# Mutations at an antibody interface with an ArnR1-like winged helix domain

The target is a bacterial ArnR1-like winged helix-turn-helix domain-containing protein, possibly just one domain of it. The site spans helices and adjoining strands, where hydrophobic side chains lie among acidic ones.

Target sequence: MLSRYDILKLISEMNPATLQALYDEISDKDKDGYSLIEELDYLLSQGLIEEYEEKGSIAYKLTEAGIKELEVLGGAVS

Starting antibody Fv: VH: QVQLVQSGAEVKKPGESVKVSCKASGYNFTESFMHWVRQAPGQGLEWMGWILALFDITQYNEKFKGRVTITADKSTSTAYMELSSLRSEDTAVYYCARRDNQVLYWGQGTTVTVSS VL: DIQMTQSPSSLSASVGDRVTITCKASQNINKVLAWYQQKPGKAPKLLISSASSLQSGVPSRFSGSGSGTDFTLTISSLQPEDFATYFCQQGYGTPYTFGQGTKVEIK

Here is the predicted structure of the unmutated complex.
Amino acid sequence: MLSRYDILKLISEMNPATLQALYDEISDKDKDGYSLIEELDYLLSQGLIEEYEEKGSIAYKLTEAGIKELEVLGGAVS
Amino acid sequence: QVQLVQSGAEVKKPGESVKVSCKASGYNFTESFMHWVRQAPGQGLEWMGWILALFDITQYNEKFKGRVTITADKSTSTAYMELSSLRSEDTAVYYCARRDNQVLYWGQGTTVTVSS
Amino acid sequence: DIQMTQSPSSLSASVGDRVTITCKASQNINKVLAWYQQKPGKAPKLLISSASSLQSGVPSRFSGSGSGTDFTLTISSLQPEDFATYFCQQGYGTPYTFGQGTKVEIK
């Protein structure tokens, strides 16, 4: 199962974090387009990420709230 | 320049099916969501579903329960919406729309009239 | 499903008037709300995204505000080309849902 922490962390580390690039980076057992889209849609609805167009493709970046949430989740995991 | 060009108006009888096309240009069709929304005369807008050709996945409004099928042809950058078992209440203008950051950019619309 | 309740359903106004339209969501949708303008026989046109972000090419007399459940579209000084139907859309969750619209008519 792809976690919210893993997605937020990937987006924070990628430049650009395109939909294809995110899909390529998740593990083979979690490689399910529906699961990825569901998690991204959730993060969008919570205001933690924004989507934008990068050379014609969908890409994602963290909002200020997303950066804070990533820090909180990283502290809770440690 | 982004353009969404839909097929022409259709007149149908109850029980038939209709398939509306939407040809996209000016952006990466395969890596973007295409939505379908309809508007009945004098009524509000009703979301029908989306397709993401990149993963060949769709999501449908449960209200249409198996009557709607959304497909895409990557080679022609064309999305299709097929509505089966038509009823008179399916008379509406059908729009395709490109999604960007949870908002919609609309095609010109296709009028479908269902009458006996 | 998230219901969007828009008011008023119609209004009459004169050129130069300030027009206010409200949209209420049945649950918290954060700021995931868009406003569209639709003229007869035409597709909807995006005016405002994310509750308050004005789209490029849209006149500055249009503005949006709100968060959570209560949202407002304002036209500060109504122009002849602004007579149209306006509606809101939530993109917080699927199915995307829309207000029933507000028809702005010439007085």

All structures and binding changes are computed predictions, unconfirmed by experiment. Numbering is sequential along each chain; H: and L: mark heavy and light chain residues, and target residues have no prefix.

Initially, CDR-H2 covers Leu19, Tyr34 and Ile37, CDR-H1 lies along Gly56 to Ile58, and CDR-H3 faces Asp41 and Glu51. Each step mutates the parent, the best design so far.

## Step 1: H:Asn28 to Thr

H:Asn28 in CDR-H1 rests against Gly56, shares a backbone hydrogen bond with it, and also bonds to Ser57. Threonine is predicted to be neutral, and the parent stays. Only the backbone bond survives, suggesting that the other contacts contribute little.

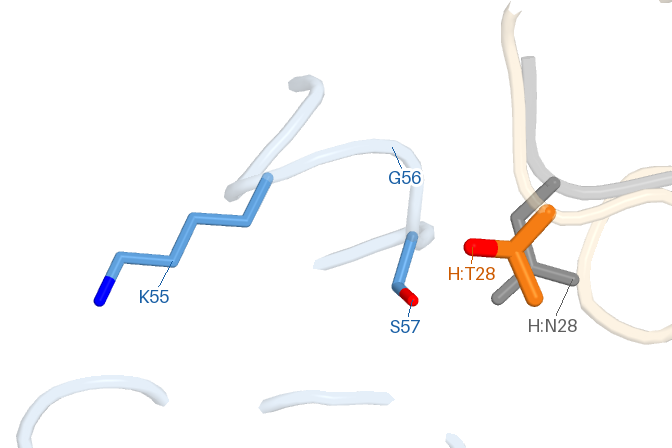
H:Asn28 to Thr beside Gly56 and Ser57, with the old side chain gray, the new one orange and target residues blue. The close-ups each come from a single predicted structure, whose polar contacts are dashed; a bond that most other predictions lack is treated as absent in the text.

## Step 2: H:Asp100 to Lys

H:Asp100 in CDR-H3 sits near the similarly charged Glu51. With lysine, predicted binding is stronger, and the mutation is carried forward. Lysine forms a salt bridge with Glu53, probably turning repulsion into attraction along this acidic stretch.

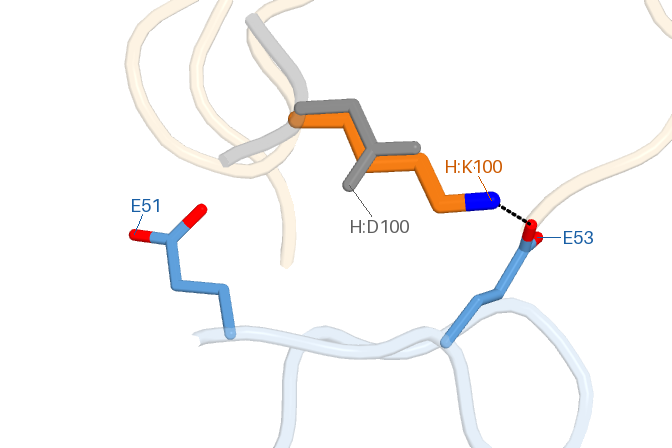
H:Asp100 to Lys near Glu51 and Glu53.

## Step 3: H:Arg98 to Val, H:Arg99 to Ser, H:Asn101 to Arg

In the parent's CDR-H3, H:Arg98 forms a salt bridge with Glu53, H:Arg99 pairs with Asp41 and Glu51, and H:Asn101 hydrogen-bonds to Glu51. The combination is predicted to be highly deleterious. Neither valine nor serine holds a contact, and the new arginine merely lies against Glu53. Lost charge pairing is a likely cause, although the mutations are not separated.

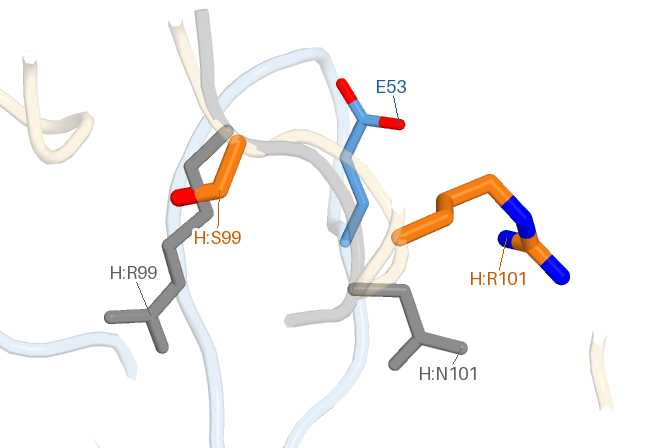
H:Asn101 to Arg and H:Arg99 to Ser with Glu53, the parent overlaid on the variant's pose.

## Step 4: L:Tyr96 to Lys

L:Tyr96 in CDR-L3 has no persistent target contact in this parent. Predicted binding is weaker with lysine, which also makes none. Elsewhere, a hydrogen bond from H:Asn101 to Glu51 gives way to one from H:Gln102. These contacts do not explain the loss; the ring may help support neighboring loops.

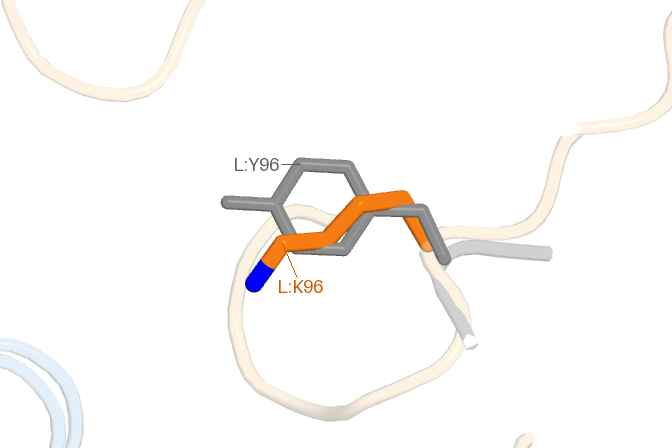
L:Tyr96 to Lys, with no target residue close enough to draw.

## Step 5: H:Glu31 to Arg, H:Thr58 to Leu, H:Asn101 to His

H:Glu31 hydrogen-bonds to Ser57, the H:Thr58 backbone to Tyr34, and H:Asn101 to Glu51. Together, these mutations across the heavy chain CDRs are predicted to be very harmful. The variant cannot be placed reliably on the target, leaving its contacts and each mutation's role unknown.

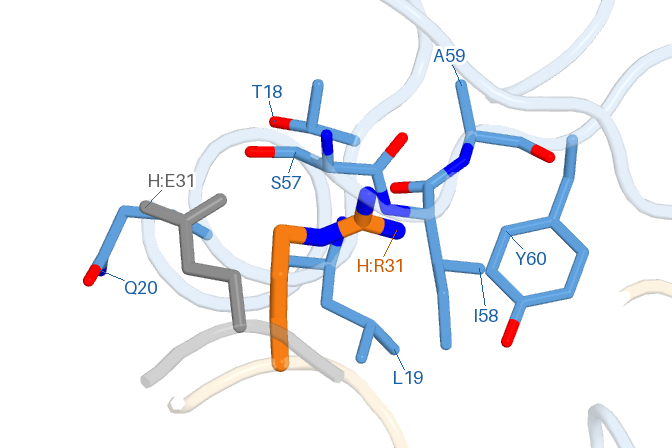
H:Glu31 to Arg near Leu19, Ser57 and Ile58, overlaid on the parent's pose.

## Step 6: H:Phe55 to Tyr

H:Phe55 in CDR-H2 nestles against Tyr23, Gly33 and Leu36. Adding a hydroxyl is predicted to be deleterious. Tyrosine keeps only Tyr23, while H:Leu54 loses Leu19 and H:Thr58 loses its bond to Tyr34. The polar group probably fits this hydrophobic patch poorly and displaces the loop.

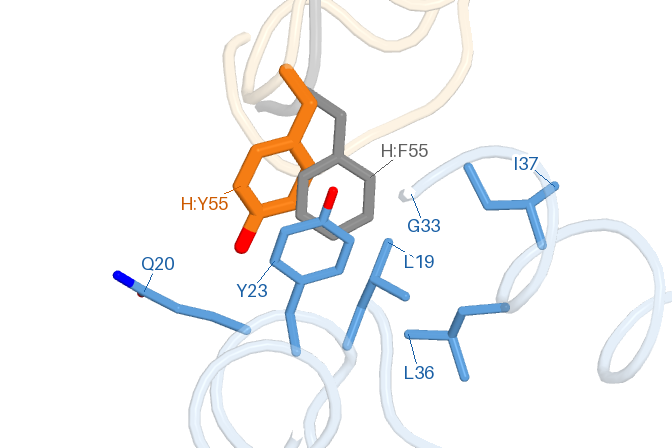
H:Phe55 to Tyr among Tyr23, Gly33, Leu36 and Ile37.

## Step 7: H:Thr58 to Tyr, H:Asn101 to Leu, H:Gln102 to Ala

H:Thr58 bonds to Tyr34 and H:Asn101 to Glu51, while H:Gln102 touches Leu44 and bonds to Ser45. Predicted binding is much weaker. H:Tyr58 preserves the backbone bond, but H:Leu101 meets Glu51 and Tyr52 without hydrogen bonding, and H:Ala102 only grazes Glu51. Stripping polar groups from CDR-H3 plausibly contributes, though no mutation is isolated.

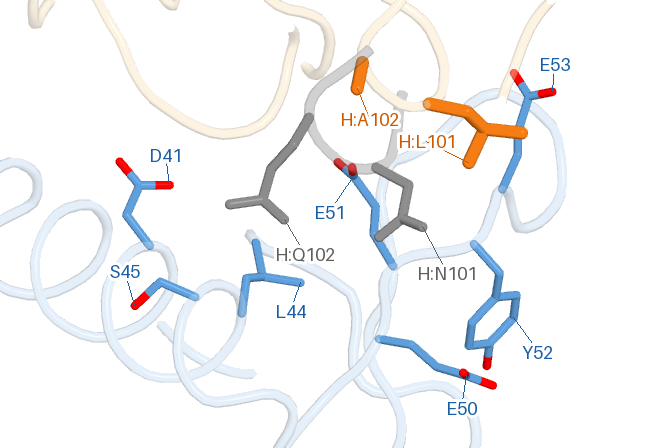
H:Asn101 to Leu and H:Gln102 to Ala near Leu44, Ser45, Glu51 and Tyr52.

## Step 8: H:Glu31 to Gln

H:Glu31 in CDR-H1 lies against Ser57 and hydrogen-bonds to it. The similarly sized amide is predicted to be strongly deleterious, and no dependable binding pose emerges. The carboxylate appears important, although the parent shows no salt bridge here to explain so large an effect.

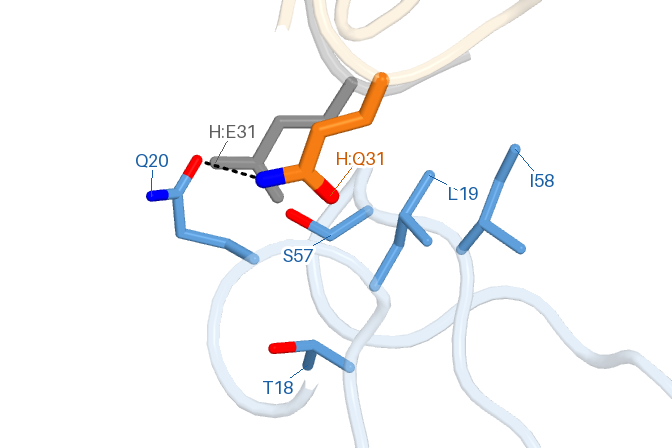
H:Glu31 to Gln near Leu19, Ser57 and Ile58.

## Step 9: H:Arg99 to Tyr

H:Arg99 forms salt bridges with Asp41 and Glu51. With tyrosine, predicted binding is far weaker, and the complex's geometry becomes uncertain. A neutral ring presumably cannot replace a positive charge between these carboxylates.

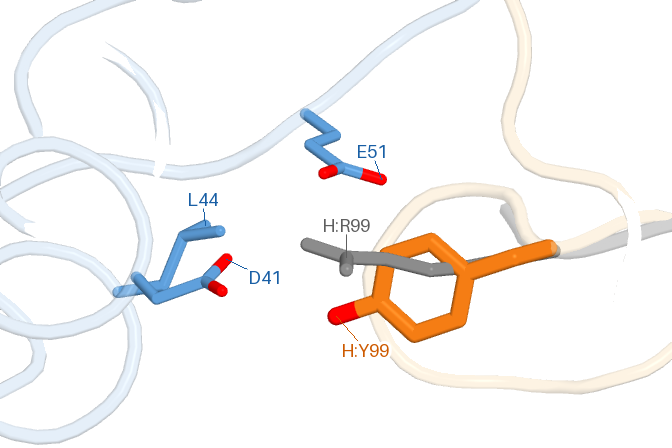
H:Arg99 to Tyr near Asp41, Leu44 and Glu51, overlaid on the parent's pose.

## Step 10: H:Val103 to Asn, L:Val32 to Tyr, L:Gly91 to Ala

L:Val32 in CDR-L1 brushes Ser45; H:Val103 in CDR-H3 and L:Gly91 in CDR-L3 make no lasting contact. This set is predicted to be beneficial and becomes the parent. L:Tyr32 lies against Leu44 and Ser45 and bonds to the Leu44 backbone, while the other new residues remain out of contact. H:Gln102 gains a backbone bond to Glu51, and L:Tyr92 loses its bond to Gln46. Tyrosine's longer reach may help, but so may indirect effects of the accompanying mutations.

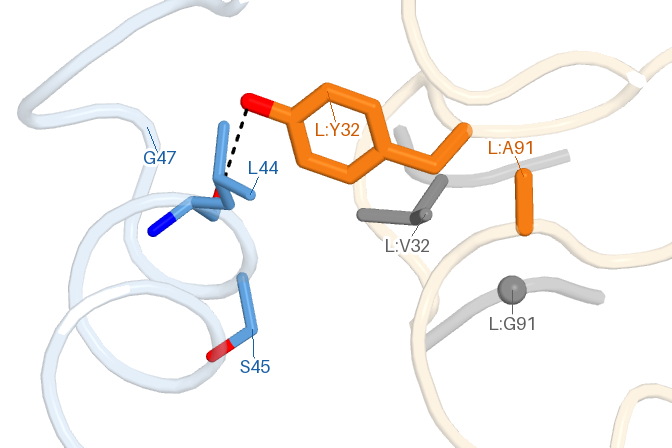
L:Val32 to Tyr and L:Gly91 to Ala with Leu44, Ser45 and Gly47.

## Step 11: H:Ser32 to Phe

H:Ser32 in CDR-H1 lightly touches Gly56, Ser57 and Ile58. Phenylalanine is predicted to be very harmful. Its ring contacts Glu53, Gly56 and Ile58, but H:Phe33 loses Ile58 and H:Asn28 trades its backbone pairing with Gly56 for a different hydrogen bond. The added bulk seems to gain contacts by crowding its neighbors.

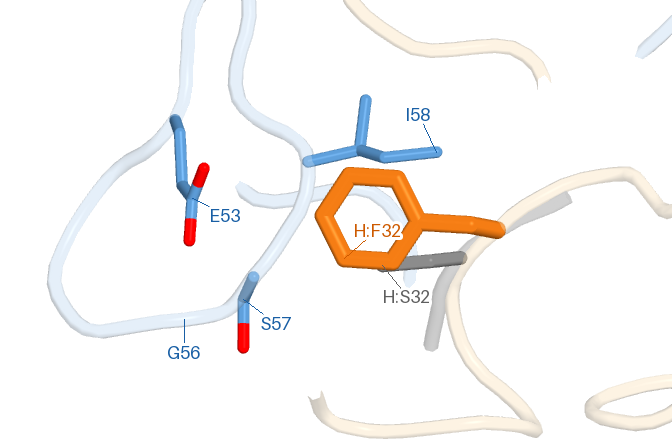
H:Ser32 to Phe beside Glu53, Gly56, Ser57 and Ile58.

## Step 12: H:Phe33 to Leu, H:Trp50 to Phe, H:Leu52 to Ser

These residues converge on Ile37, with H:Phe33 also reaching Ile58 and H:Leu52 reaching Leu19. Predicted binding is much weaker when all are made smaller. No credible pose results, probably because the hydrophobic cover over Ile37 is eroded, though individual contributions are unresolved.

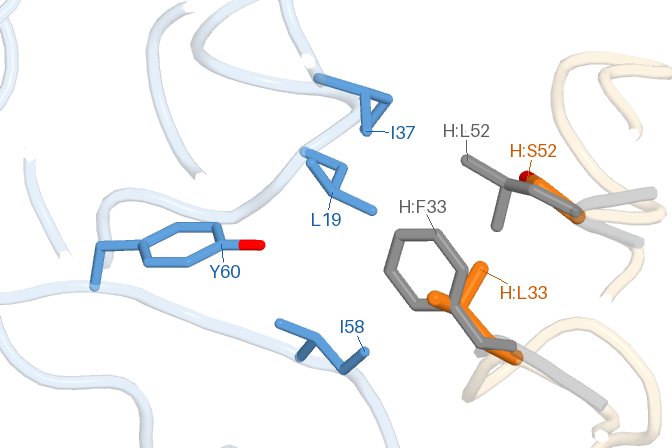
H:Phe33 to Leu and H:Leu52 to Ser near Leu19, Ile37 and Ile58, overlaid on the parent's pose.

## Step 13: H:Phe33 to Val

H:Phe33 in CDR-H1 spans Ile37 on a helix and Ile58 on a strand. Valine alone is predicted to be severely deleterious, leaving the binding mode undefined. Hydrophobicity is apparently insufficient here without the ring's size and shape.

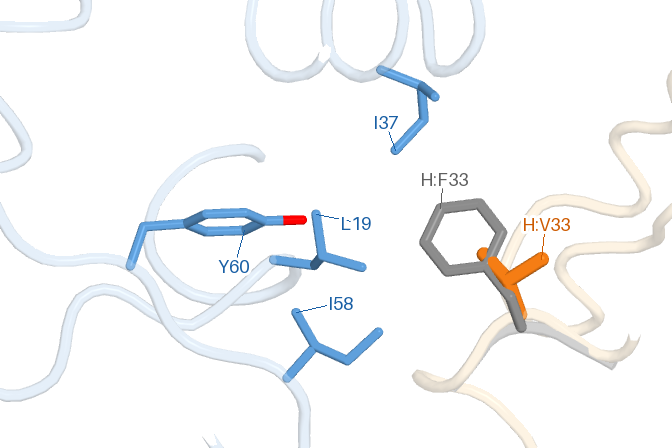
H:Phe33 to Val near Ile37 and Ile58, overlaid on the parent's pose.

## Step 14: H:Ser32 to Thr, H:Ile57 to Leu, H:Arg99 to Tyr

H:Ser32 skims Gly56 to Ile58, H:Ile57 in CDR-H2 rests on Gly33 and Tyr34, and H:Arg99 pairs with Asp41 and Glu51. The variant's predicted binding is far weaker, with no trustworthy placement. Replacing H:Arg99 could suffice, as in step 9, so little can be inferred about the other mutations.

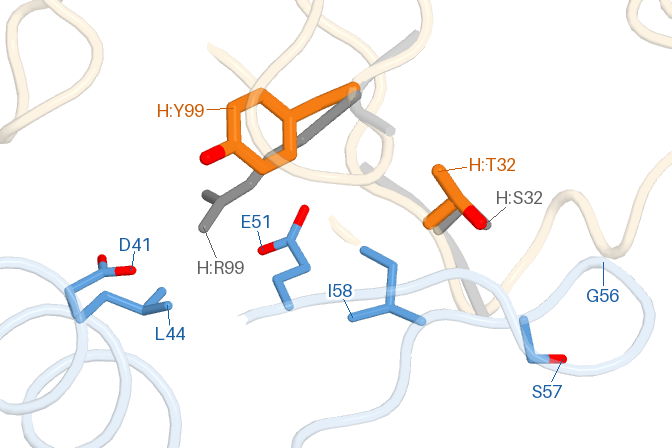
H:Arg99 to Tyr and H:Ser32 to Thr near Asp41, Glu51 and Ser57, overlaid on the parent's pose.

## Step 15: H:Phe33 to Leu, H:Phe55 to Tyr, H:Ile57 to Val

H:Phe33 touches Ile37 and Ile58; H:Phe55 meets Tyr23, Gly33, Leu36 and Ile37; and H:Ile57 covers Gly33 and Tyr34. These conservative mutations are together predicted to be highly harmful, and no reliable complex is obtained. Steps 6 and 13 suggest that both phenylalanine replacements could contribute.

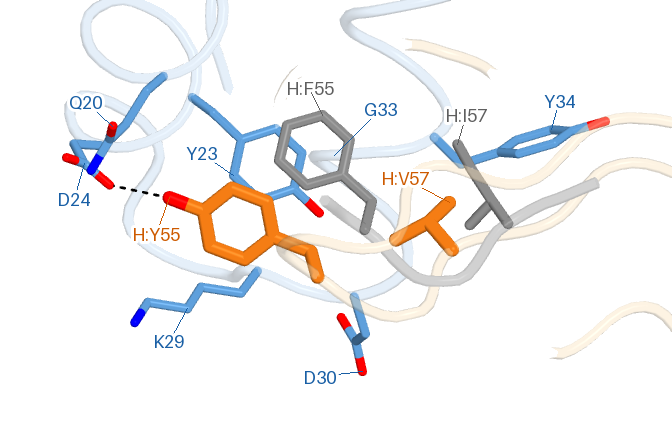
H:Phe55 to Tyr and H:Ile57 to Val near Tyr23, Gly33 and Tyr34.

## Step 16: H:Asn103 to Asp, L:Tyr32 to Val, L:Gln55 to Leu

L:Tyr32 contacts Leu44 and Ser45, whereas H:Asn103 and L:Gln55, in CDR-L2, have no stable target partner. Predicted binding is stronger, and the set is kept. The pose shifts: the restored L:Val32 touches Gln46, H:Asn28 moves from Ser57 to Ile58, and H:Glu31 reaches Leu19. H:Asp103 and L:Leu55 remain out of contact, so the gain may be indirect and cannot be assigned to one mutation. Tyrosine at L:32 appears dispensable in this setting.

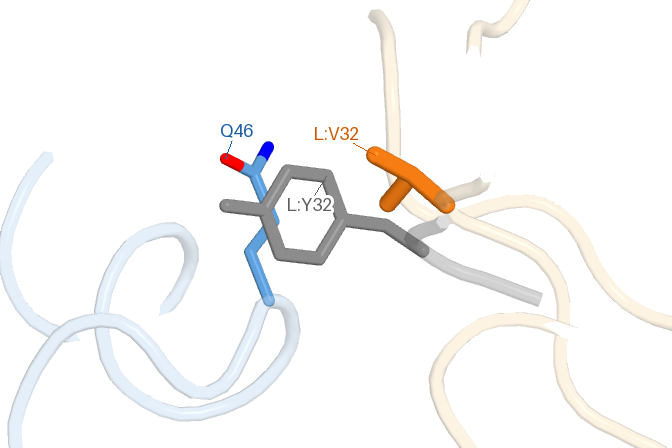
L:Tyr32 to Val beside Gln46, the parent overlaid on the variant's pose.

## H:Asp100 to Lys, H:Val103 to Asp, L:Gln55 to Leu and L:Gly91 to Ala together

The best design comes from step 16 and carries these four net mutations. Its predicted binding is much stronger than the starting design's, and its interface is modelled with confidence.

Final sequence: VH: QVQLVQSGAEVKKPGESVKVSCKASGYNFTESFMHWVRQAPGQGLEWMGWILALFDITQYNEKFKGRVTITADKSTSTAYMELSSLRSEDTAVYYCARRKNQDLYWGQGTTVTVSS VL: DIQMTQSPSSLSASVGDRVTITCKASQNINKVLAWYQQKPGKAPKLLISSASSLLSGVPSRFSGSGSGTDFTLTISSLQPEDFATYFCQQAYGTPYTFGQGTKVEIK

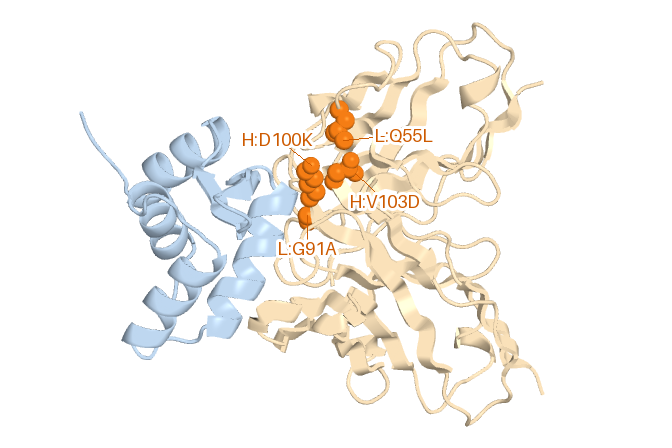
The whole final complex, with the target pale blue, the binder pale orange and side chains that differ from the start as orange spheres.

## What the target asks of a binder

The predictions favor a hydrophobic cluster over Leu19 and Ile37, built from H:Phe33, H:Trp50, H:Leu52, H:Phe55 and H:Ile57. Single mutations support phenylalanine at both H:33 and H:55; the other positions are varied only in combination. Beside this cluster, the models prefer glutamate at H:31 and a small residue at H:32.

Toward the acidic surface, they favor arginine at H:99, which retains its Asp41 salt bridge, and lysine over aspartate at H:100. That lysine has no steady contact in the final pose, so avoiding repulsion may matter more than a particular pairing. Hydrogen-bonding side chains seem suited to H:101 and H:102. Tyrosine is preferred to lysine at L:96, where it ultimately bonds to Asp41 and lies against Tyr42.

The predictions argue against shrinking the hydrophobic cluster, adding a hydroxyl at H:55, crowding H:32, or removing the charge at H:31 or H:99.